The surface that this binder covers mixes greasy patches with charge. Two stretches of helix supply A11, A14 and L121 alongside the charged or polar E10, Q118, K122 and E125. Strand residues K94, E108 and A109 lie nearby, and a loop running from K102 through L104 and P105 to A106 adds a compact, partly hydrophobic ridge. The target is a phage ABA sandwich domain-containing protein from unclassified Novosphingobium, and the sequence shown may be only one of its domains.

Target: MSDTRQALEEAFKAIYPEPSREWETWDGARIAEQREEDKASFMRWNDWRICKEARFRRFLDAEAWTDAAMCLVPESHRIVTLTEHVDRGGWYVKLAVHSPHKALPAVEAPTLALALAQACLKARENGDG

The binder is an antibody Fv, a heavy variable domain (VH) paired with a light one (VL). Binder residues are always labeled VH or VL here, and numbering simply runs along each chain as shown.

Starting VH and VL: VH: QVQLLESGAVLARPGTSVKISCKASGFDIRLKTMHWVKQRPGQGLEWIGGNLALDGYTMYDPKFQGRVTITADTSTSTVFMELSSLRSEDTAVYYCARELNYHLAYWGQGTLVTVSS VL: DIQMTQSPSSLSASVGDRVTITCKASQDIYGNLSWYQQKPEKAPKSLIYYADTLVDGVPSRFSGSGSGTDYTLTISSLQPEDFATYYCLQNDDSPPTFGGGTKVEIK

Predicted structure:
């Protein structure tokens, strides 16, 4: 459904935002050694992000909504609960943070993909403080 | 910079409806969970419902299911709560709040709704 | 729904006293509990989340503890500005539910 695709795209952009592009104004000849290490670290992260986006979009194009939503799960987190409510419909998802293990509040949504996306969005928000 | 500004106090008659607003600034309301909380005079806090991020899915406390409608207008960055079939026990202050780190970190100033018979 | 039993409902204390407020959940909430302070005519203010994590800017005399079903808010040395009503909120499962509140009054 186009609404599901749009929601997943919005979640991806919020969780893995494009960089501010401040590095695009870098002059390689003027970069200090300290800033060179920061630039290298950022470019490695951005390459990883670009590859993650490519996989995410392949799932979106295939309408594999749950697989696309799984791409949103941060590496610092894991899924500890996936439950469908048979009687009333909808899905519950719980994530947990790695070391130390900490179970996070459940998130409910009409579909599993949306429940995952919402849980991941909340997990990313908490990391921002 | 995050700010939640609620609409002004309302005086309403029993059996009517009220719609109150919560204008958000400093963040994108499509990406954050917004909550509504009720407090009757001299009483405790009571969760009413929430507008989940992304697709605008709303969750309601069963006690309010059927009388409360929570909506959002992303173009004006405003969340609304409409309460129908008003009764005297609906006289309360209604707060909007934004979730951060799984707690209600930002609160509106509250909207007093008075239902007079 | 998860029931939150907050106690006491009110207490009287003097400046400098150590104050302890408890919330008990009807089931394990895995530390998914926050504490709020509310003064008359004001919106609540968040103090603590994840049971024991202090919100930035909240004085260190406030602390939270607990696990499973039992959670505690402690004010180590009560100050004049701490006379208020305090609420816990669980959000481990939907719907989120508040405790009944604890009014801390001047003795």
């Amino acid at each position: 459904m186009s609404d599901t695709r749009q929601a997943l795209e919005e979640a991806f952009k919020a969780i893995y935002p494009e960089p501010s592009r401040e590095w695009e104004t870098w002059d390689g000849a003027r970069i200090a050694e300290q800033r060179e290490e920061d630039k290298a670290s950022f470019m490695r992260w951005n390459d990883w992000r670009i590859c993650k986006e490519a996989r995410f979009r392949r799932f979106l194009d295939a309408e594999a909504w749950t697989d696309a939503a799984m791409c949103l799960v941060p590496e610092s987190h894991r899924i500890v609960t996936l439950t469908e409510h048979v009687d009333r419909g909808g899905w519950y998802v719980k994530l947990a943070v790695h070391s130390p293990h900490k179970a996070l509040p459940a998130v409910e949504a009409p579909t599993l993909a949306l429940a995952l996306a919402q849980a991941c969005l909340k997990a990313r928000e908490n990391g921002d403080g | 910079q995050v700010q939640l500004l609620e609409s002004g106090a309302v005086l309403a008659r029993p059996g009517t409806s009220v719609k109150i607003s919560c204008k958000a600034s400093g963040f994108d309301i499509r990406l954050k969970t917004m909550h509504w909380v009720k407090q009757r005079p001299g009483q405790g806090l009571e969760w009413i419902g929430g507008n989940l991020a992304l697709d605008g899915y709303t969750m309601y406390d069963p006690k309010f299911q059927g009388r409360v409608t929570i909506t959002a207008d992303t173009s004006t960055s405003t969340v609304f709560m409409e309460l129908s079939s008003l009764r005297s026990e609906d006289t309360a202050v209604y707060y909007c709040a934004r979730e951060l780190n799984y707690h209600l970190a930002y609160w509106g100033q509250g909207t007093l709704v008075t239902v007079s018979s | 729904d998860i029931q939150m039993t907050q106690s006491p409902s009110s207490l009287s204390a003097s400046v400098g006293d150590r104050v302890t407020i408890t919330c008990k959940a009807s089931q394990d909430i895995y530390g998914n509990l926050s504490w709020y302070q509310q003064k008359p005519e004001k919106a609540p203010k968040s103090l603590i989340y994840y049971a024991d994590t202090l919100v930035d800017g909240v004085p260190s005399r406030f602390s939270g503890s607990g696990s499973g079903t039992d959670y505690t808010l402690t004010i180590s040395s009560l100050q004049p500005e701490d006379f208020a009503t305090y609420y816990c909120l669980q959000n481990d499962d939907s719907p989120p539910t508040f405790g009944g509140g604890t009014k801390v009054e001047i003795k």

At the start, VH spreads over the helices: VH R30 pairs with target E10, VH K32 with E125 and VH E99 with K122, while VH L31, L52 and L54 lie against A14, Q118 and the A11/L121 patch. VH Y102 and VL Y50 cover the loop around L104, and VL D92 pairs with K94. Every structure and every binding effect described below is a model's plausible estimate, and none has been measured. Each candidate changes the running best, which is the start itself at first.

The first candidate carries one substitution in CDR-H3, VH L100R. Computed binding goes up, and R100 joins the running best. The old leucine only grazes target E125 and N126; the arginine also makes light contact, now with E125, G127 and G129. VH N101 loses its packing on N126. A likely reason for the gain is charge: a positive side chain suits the neighborhood of acidic E125 better than a greasy one does.

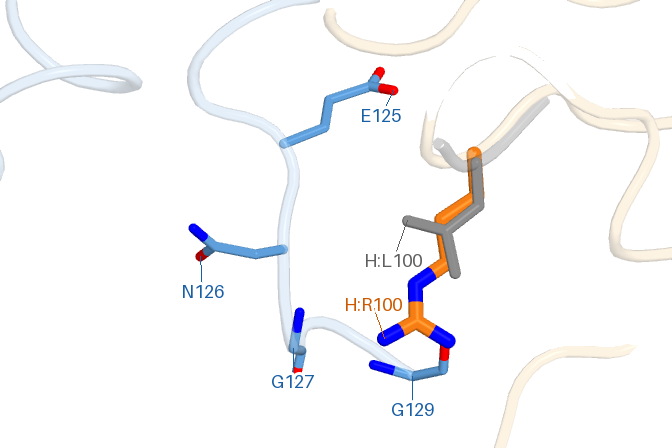
VH L100R in CDR-H3, old side chain gray and new one orange, with target residues E125, N126, G127 and G129 in blue. Each close-up shows one of several predicted models, with close polar atoms joined by dashes; the discussion ignores those that don't recur across predictions.

Next come two CDR-H3 substitutions together, VH E99Y and VH Y106H. Computed binding goes down sharply, so neither is kept. In the running best, VH E99 forms a salt bridge with target K122, and the side chain of VH Y106 hydrogen-bonds to the backbone of G129 and packs against it. The model can't place the new pair reliably, so their contacts can't be read. Tyrosine carries no charge to answer K122, which probably hurts, but the pair doesn't show how the damage divides.

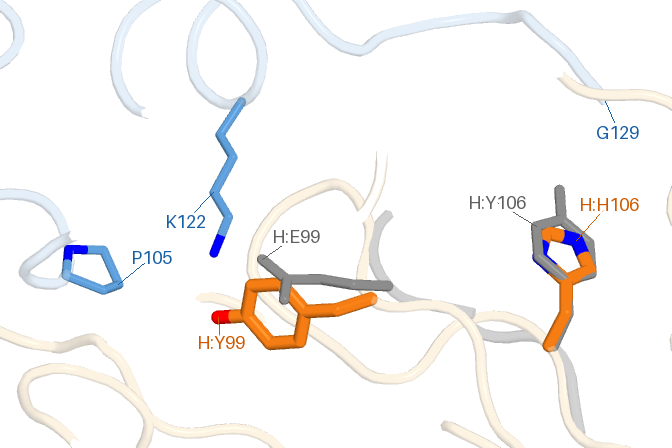
VH E99Y and VH Y106H laid onto the earlier design's pose, near target P105, K122 and G129.

In CDR-H2, VH D55T is tried alone. Computed binding stays level, and D55 remains. The aspartate merely brushes target L114 and Q118, whereas the threonine packs on L114 and hydrogen-bonds to Q118. Elsewhere, VH L31 loses A14 and VH L54 loses A117 and L121. Perhaps the new local contacts are paid for by that lost greasy packing.

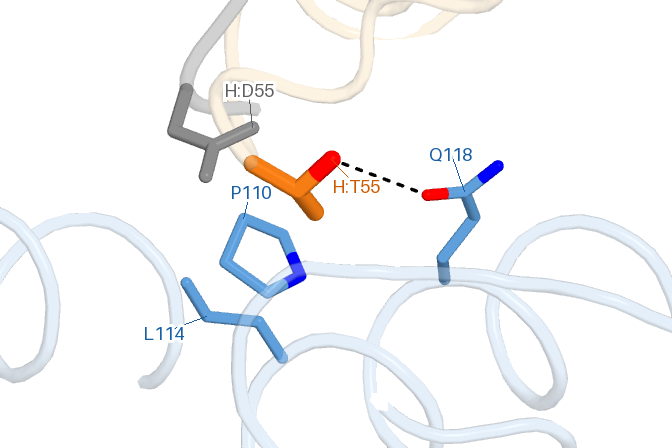
VH D55T in CDR-H2, with target P110, L114 and Q118.

The light chain now takes two substitutions, VL Y30F in CDR-L1 and VL Y50F in CDR-L2. Computed binding goes up, and both phenylalanines enter the running best. VL Y50 packs on target K102; F50 covers K102 and L104. VL Y30 skims K94 and A103, while F30 offers its backbone for a hydrogen bond to K102. A plausible reading is that this loop rewards a plain aromatic face, though the two changes can't be credited separately.

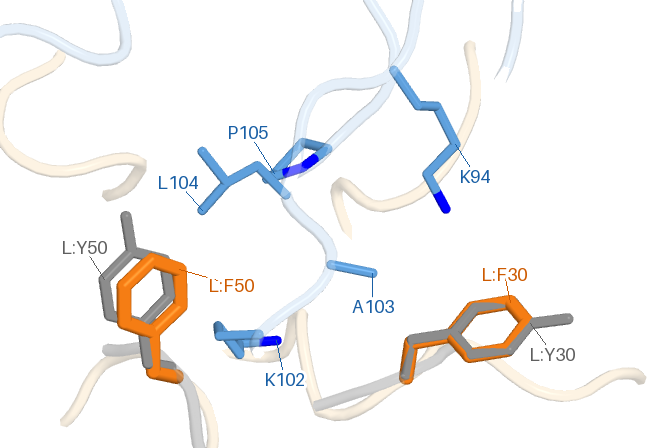
VL Y30F and VL Y50F, with target K94, K102, A103, L104 and P105.

VH A53K in CDR-H2 is then paired with VL N91F in CDR-L3. Computed binding goes down, and the running best stands. The backbone of VH A53 had bonded to target Q118; K53 instead packs on L121 and forms a salt bridge with E125. VL N91 packs on P105, but F91 only grazes it, and VH L31 loses A14. New contacts appear too, including a salt bridge from VH R98 to E125. The contact list therefore doesn't settle why the candidate falls short, and it shows that an added salt bridge is no guarantee.

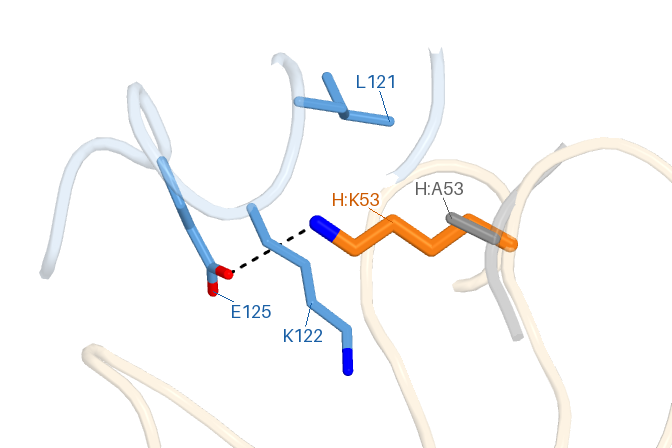
VH A53K in CDR-H2, with target L121, K122 and E125.

Three substitutions follow at once: VH A53N, VL F50I and VL D93Y. Computed binding goes down, and all three are dropped. VH N53 has no steady target contact where A53 had its backbone bond to Q118. VL I50 keeps K102 but gives up L104. VL Y93 packs on H85 and Y92, replacing an aspartate that sat near the like-charged E108. On the helices, VH L31 and L54 trade some contacts for others. Swapping an aromatic ring for a smaller aliphatic chain at VL 50 may contribute, but nothing here isolates it.

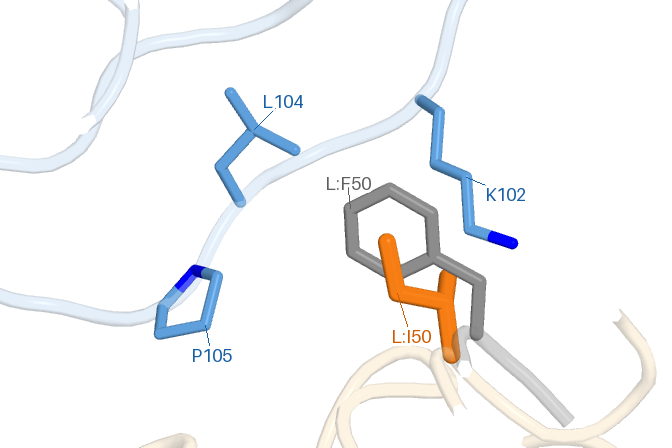
VL F50I in CDR-L2, with target K102, L104 and P105.

VL F30Q stands alone in CDR-L1. Computed binding is unchanged, and F30 stays. Both residues bond to target K102 through their backbone, and Q30 also packs on A103. Since a backbone bond needs no particular side chain, this spot plausibly tolerates either a polar or an aromatic one.

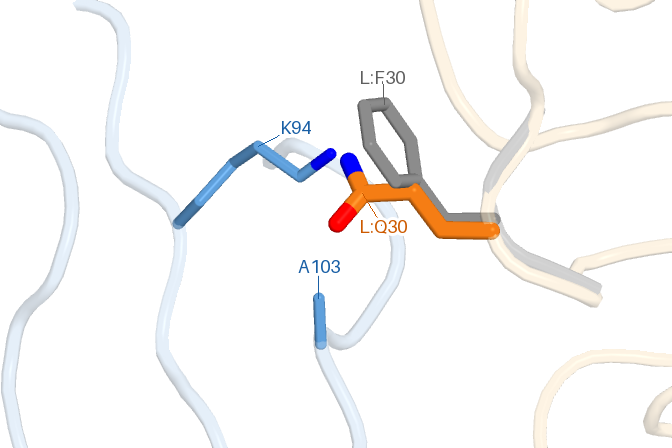
VL F30Q in CDR-L1, with target K94 and A103.

The next candidate joins VH L31A in CDR-H1 to VH Y57K in CDR-H2. Computed binding goes down, so the leucine and tyrosine remain. VH L31 packs on target A14, where A31 makes only faint contact with A14 and L121. VH Y57 lies across E108, A109 and P110, while K57 keeps P110 alone. Both changes remove hydrophobic or aromatic surface, the probable cost. A new salt bridge between VH R98 and E125 doesn't make up for it.

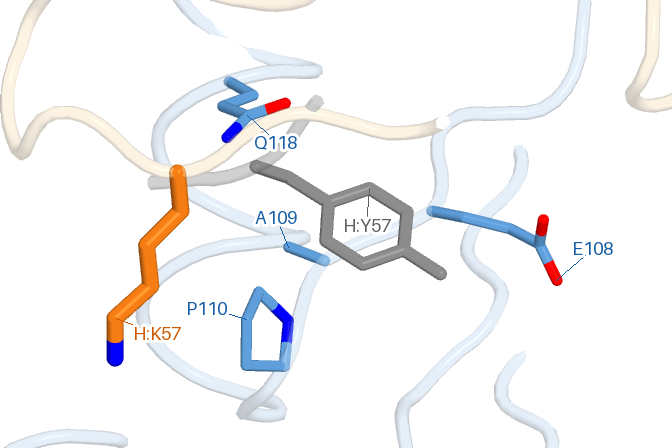
VH Y57K in CDR-H2, with target E108, A109, P110 and Q118.

VH Y106F removes a single hydroxyl group in CDR-H3. Computed binding holds steady, and Y106 is retained. The tyrosine's hydrogen bond to the backbone of target G129 disappears, leaving F106 without a steady contact, while VH D55 gains a bond to Q118. That one bond at G129 seems to count for little, at least when an aromatic ring stays in place.

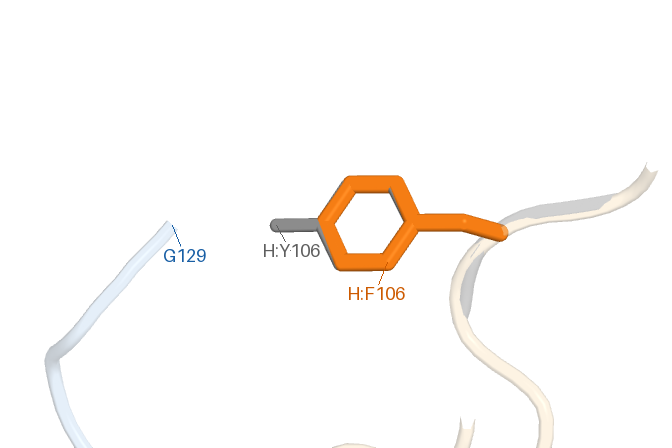
VH Y106F in CDR-H3, with target G129.

Three VH substitutions arrive together: L52D and D55I in CDR-H2, and L104F in CDR-H3. Computed binding goes up, and all three join the running best. VH L52 packs on target Q118; D52 does so too and adds a hydrogen bond. VH D55 had no steady contact, but I55 packs on A109, L114 and Q118. VH position 104 touches nothing steadily before or after. VH T33 and Y57 also gain hydrogen bonds, to K122 and E108, while VH L54 loses A117 and L121. The likely logic is matching polar to polar and greasy to greasy, though the trio can't be split.

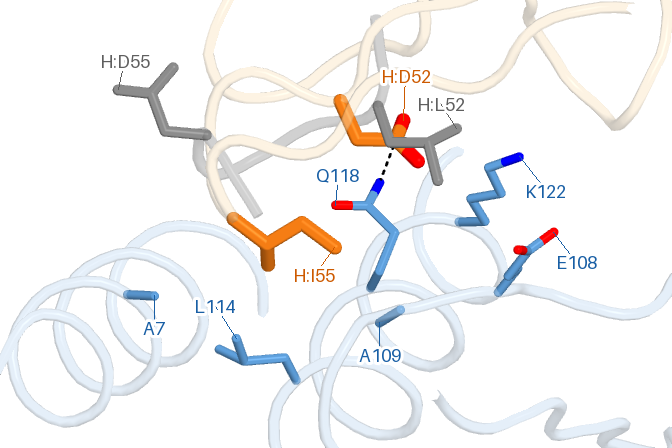
VH L52D and VH D55I in CDR-H2, with target A7, E108, A109, L114, Q118 and K122.

VH N101G, VH Y102L and VL D92E are combined next. Computed binding goes down, and none is carried forward. VH Y102 packs on target L104, P105 and K122 and bonds to the backbone of A123; L102 keeps only P105 from that set and adds N126. VH G101 swaps packing on N126 for a backbone bond to E125. VL E92 preserves both the salt bridge with K94 and the backbone pairing with A106, yet VL F50 loses L104. Loss of the aromatic ring at VH 102 is a reasonable suspect, not a proven one.

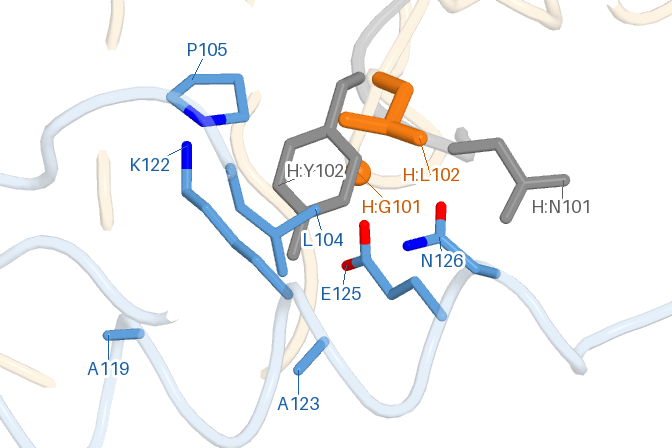
VH N101G and VH Y102L in CDR-H3, with target L104, P105, A119, K122, A123, E125 and N126.

Another trio tests VH I55H, VH Y102W and VL N91Y. Computed binding goes down, and the running best is unchanged. VH H55 holds L114 and bonds to Q118 but no longer packs on A109. VH W102 spreads over L104, P105, V107, K122 and A123, though without the tyrosine's hydrogen bond. VL Y91 only skims P105, where N91 packs. Perhaps the bulkier ring at VL 91 fits poorly beside P105; broad tryptophan contact evidently doesn't rescue the set.

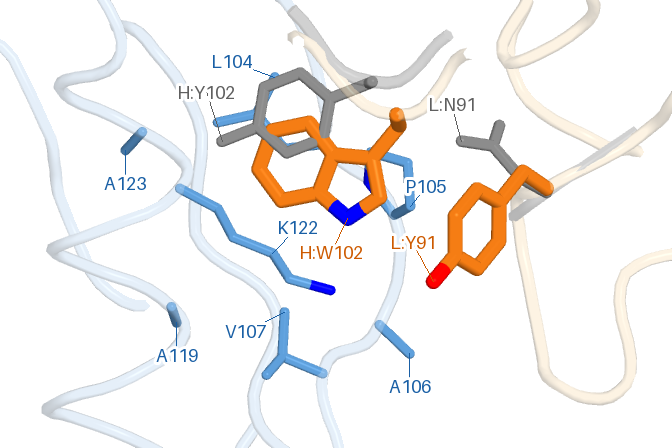
VH Y102W and VL N91Y, with target L104, P105, A106, V107, A119, K122 and A123.

VL P96K places a charge in CDR-L3. Computed binding barely moves, and the proline stays. P96 has no steady target contact, and K96 just grazes A106. The hydrogen bond from VH D52 to Q118 is lost. With so little contact on either side of the change, a neutral result is unsurprising.

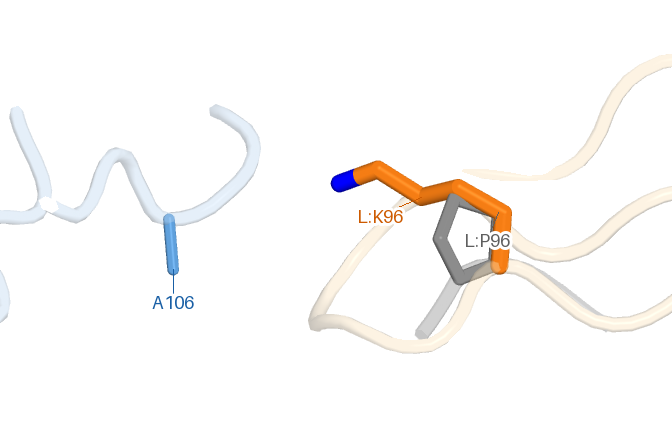
VL P96K in CDR-L3, with target A106.

VH A53P is a lone substitution in CDR-H2. Computed binding is again about level, and A53 remains. In the current running best A53 no longer bonds to target Q118, and P53 has no steady contact either. The VH D52 bond to Q118 vanishes here as well, without visible penalty.

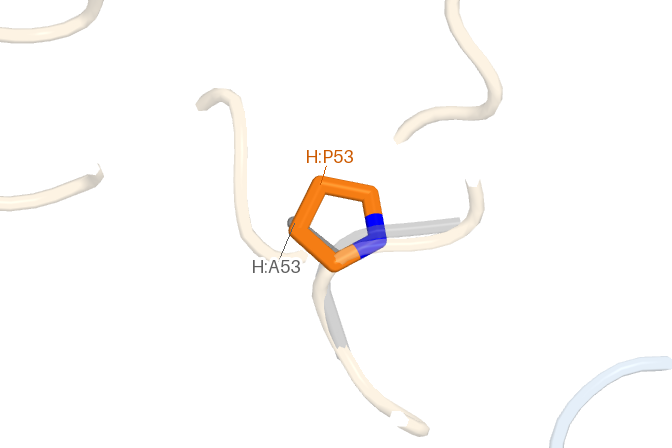
VH A53P in CDR-H2, with no target residue close enough to be drawn.

VH R30K, VH Y102F and VL F50Y form the next candidate. Computed binding shows no real change, and the running best keeps its residues. VH R30 loses its salt bridge with E10, as K30 only brushes Q6. VH F102 retains L104, P105 and K122 but not the bond to A123, and VL Y50 still packs on K102 and L104. Keeping an aromatic ring at both VH 102 and VL 50 may explain why the set holds up.

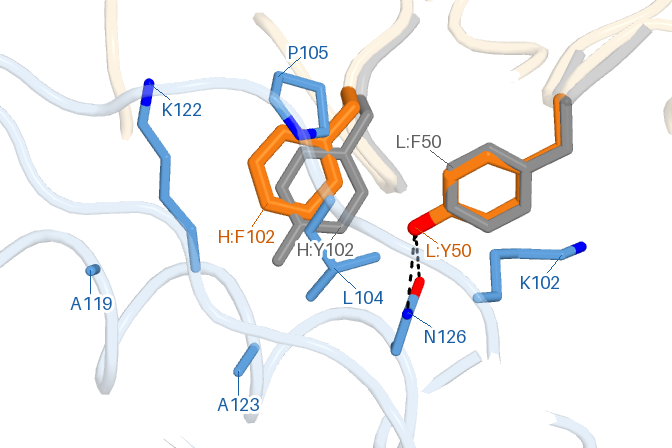
VH Y102F and VL F50Y, with target K102, L104, P105, A119, K122, A123 and N126.

Finally, VH T33R, VH Y57F and VL G31K are tried together. Computed binding goes down, and none is adopted. VH T33 hydrogen-bonds to target K122, whereas R33 sets a like charge beside it, the probable main problem. VH F57 keeps its packing on E108, A109 and P110 but loses the bond to E108. VL K31, like G31, only grazes K102.

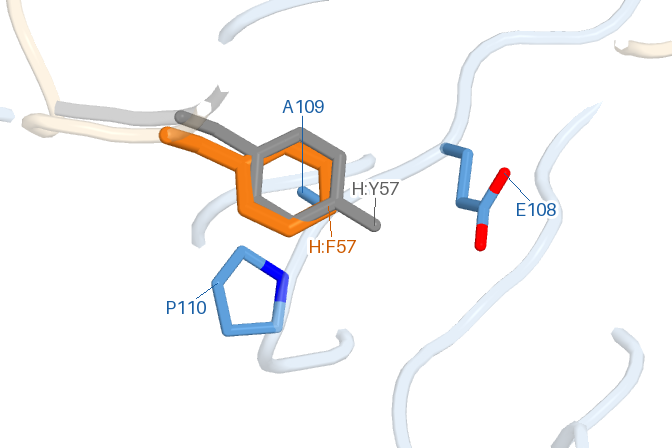
VH Y57F in CDR-H2, with target E108, A109 and P110.

The overall best is therefore the running best after the VH L52D, D55I and L104F step. It differs from the start by those three plus VH L100R, VL Y30F and VL Y50F, and its computed binding is far better than the start's.

Final VH and VL: VH: QVQLLESGAVLARPGTSVKISCKASGFDIRLKTMHWVKQRPGQGLEWIGGNDALIGYTMYDPKFQGRVTITADTSTSTVFMELSSLRSEDTAVYYCARERNYHFAYWGQGTLVTVSS VL: DIQMTQSPSSLSASVGDRVTITCKASQDIFGNLSWYQQKPEKAPKSLIYFADTLVDGVPSRFSGSGSGTDYTLTISSLQPEDFATYYCLQNDDSPPTFGGGTKVEIK

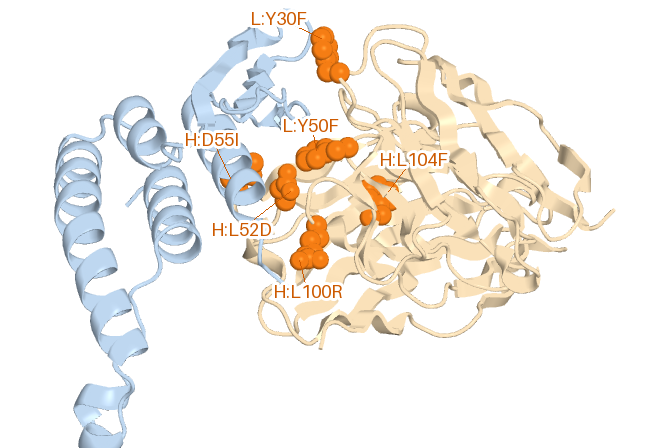
The whole final complex, target pale blue and binder pale orange, with the side chains that differ from the start as orange spheres.

What do the predictions favor against this target? The clearest single lesson is at VH 100, where arginine beats leucine near E125 and the D128 backbone. For the K102–P105 loop, they favor aromatic rings at VH 102 and VL 50: tyrosine and phenylalanine both serve, while the sets containing leucine or tryptophan at VH 102, or isoleucine at VL 50, fall behind. On the helices and nearby strand, they favor hydrophobic side chains at VH 31 and 55, tyrosine at VH 57, and a polar partner for Q118 at VH 52, though these all rest on combined changes.

Charge needs matching. VH E99 suits K122, and VL D92 suits K94, but arginine at VH 33 probably crowds K122 with like charge. Asparagine at VL 91 looks safer than a large aromatic. VH 53, VH 106, VL 30 and VL 96 each tolerate at least one single swap, so they offer room to vary but little evidence of gain. Above all, a new contact is not a gain in itself: several candidates add salt bridges or packing and still lose computed binding.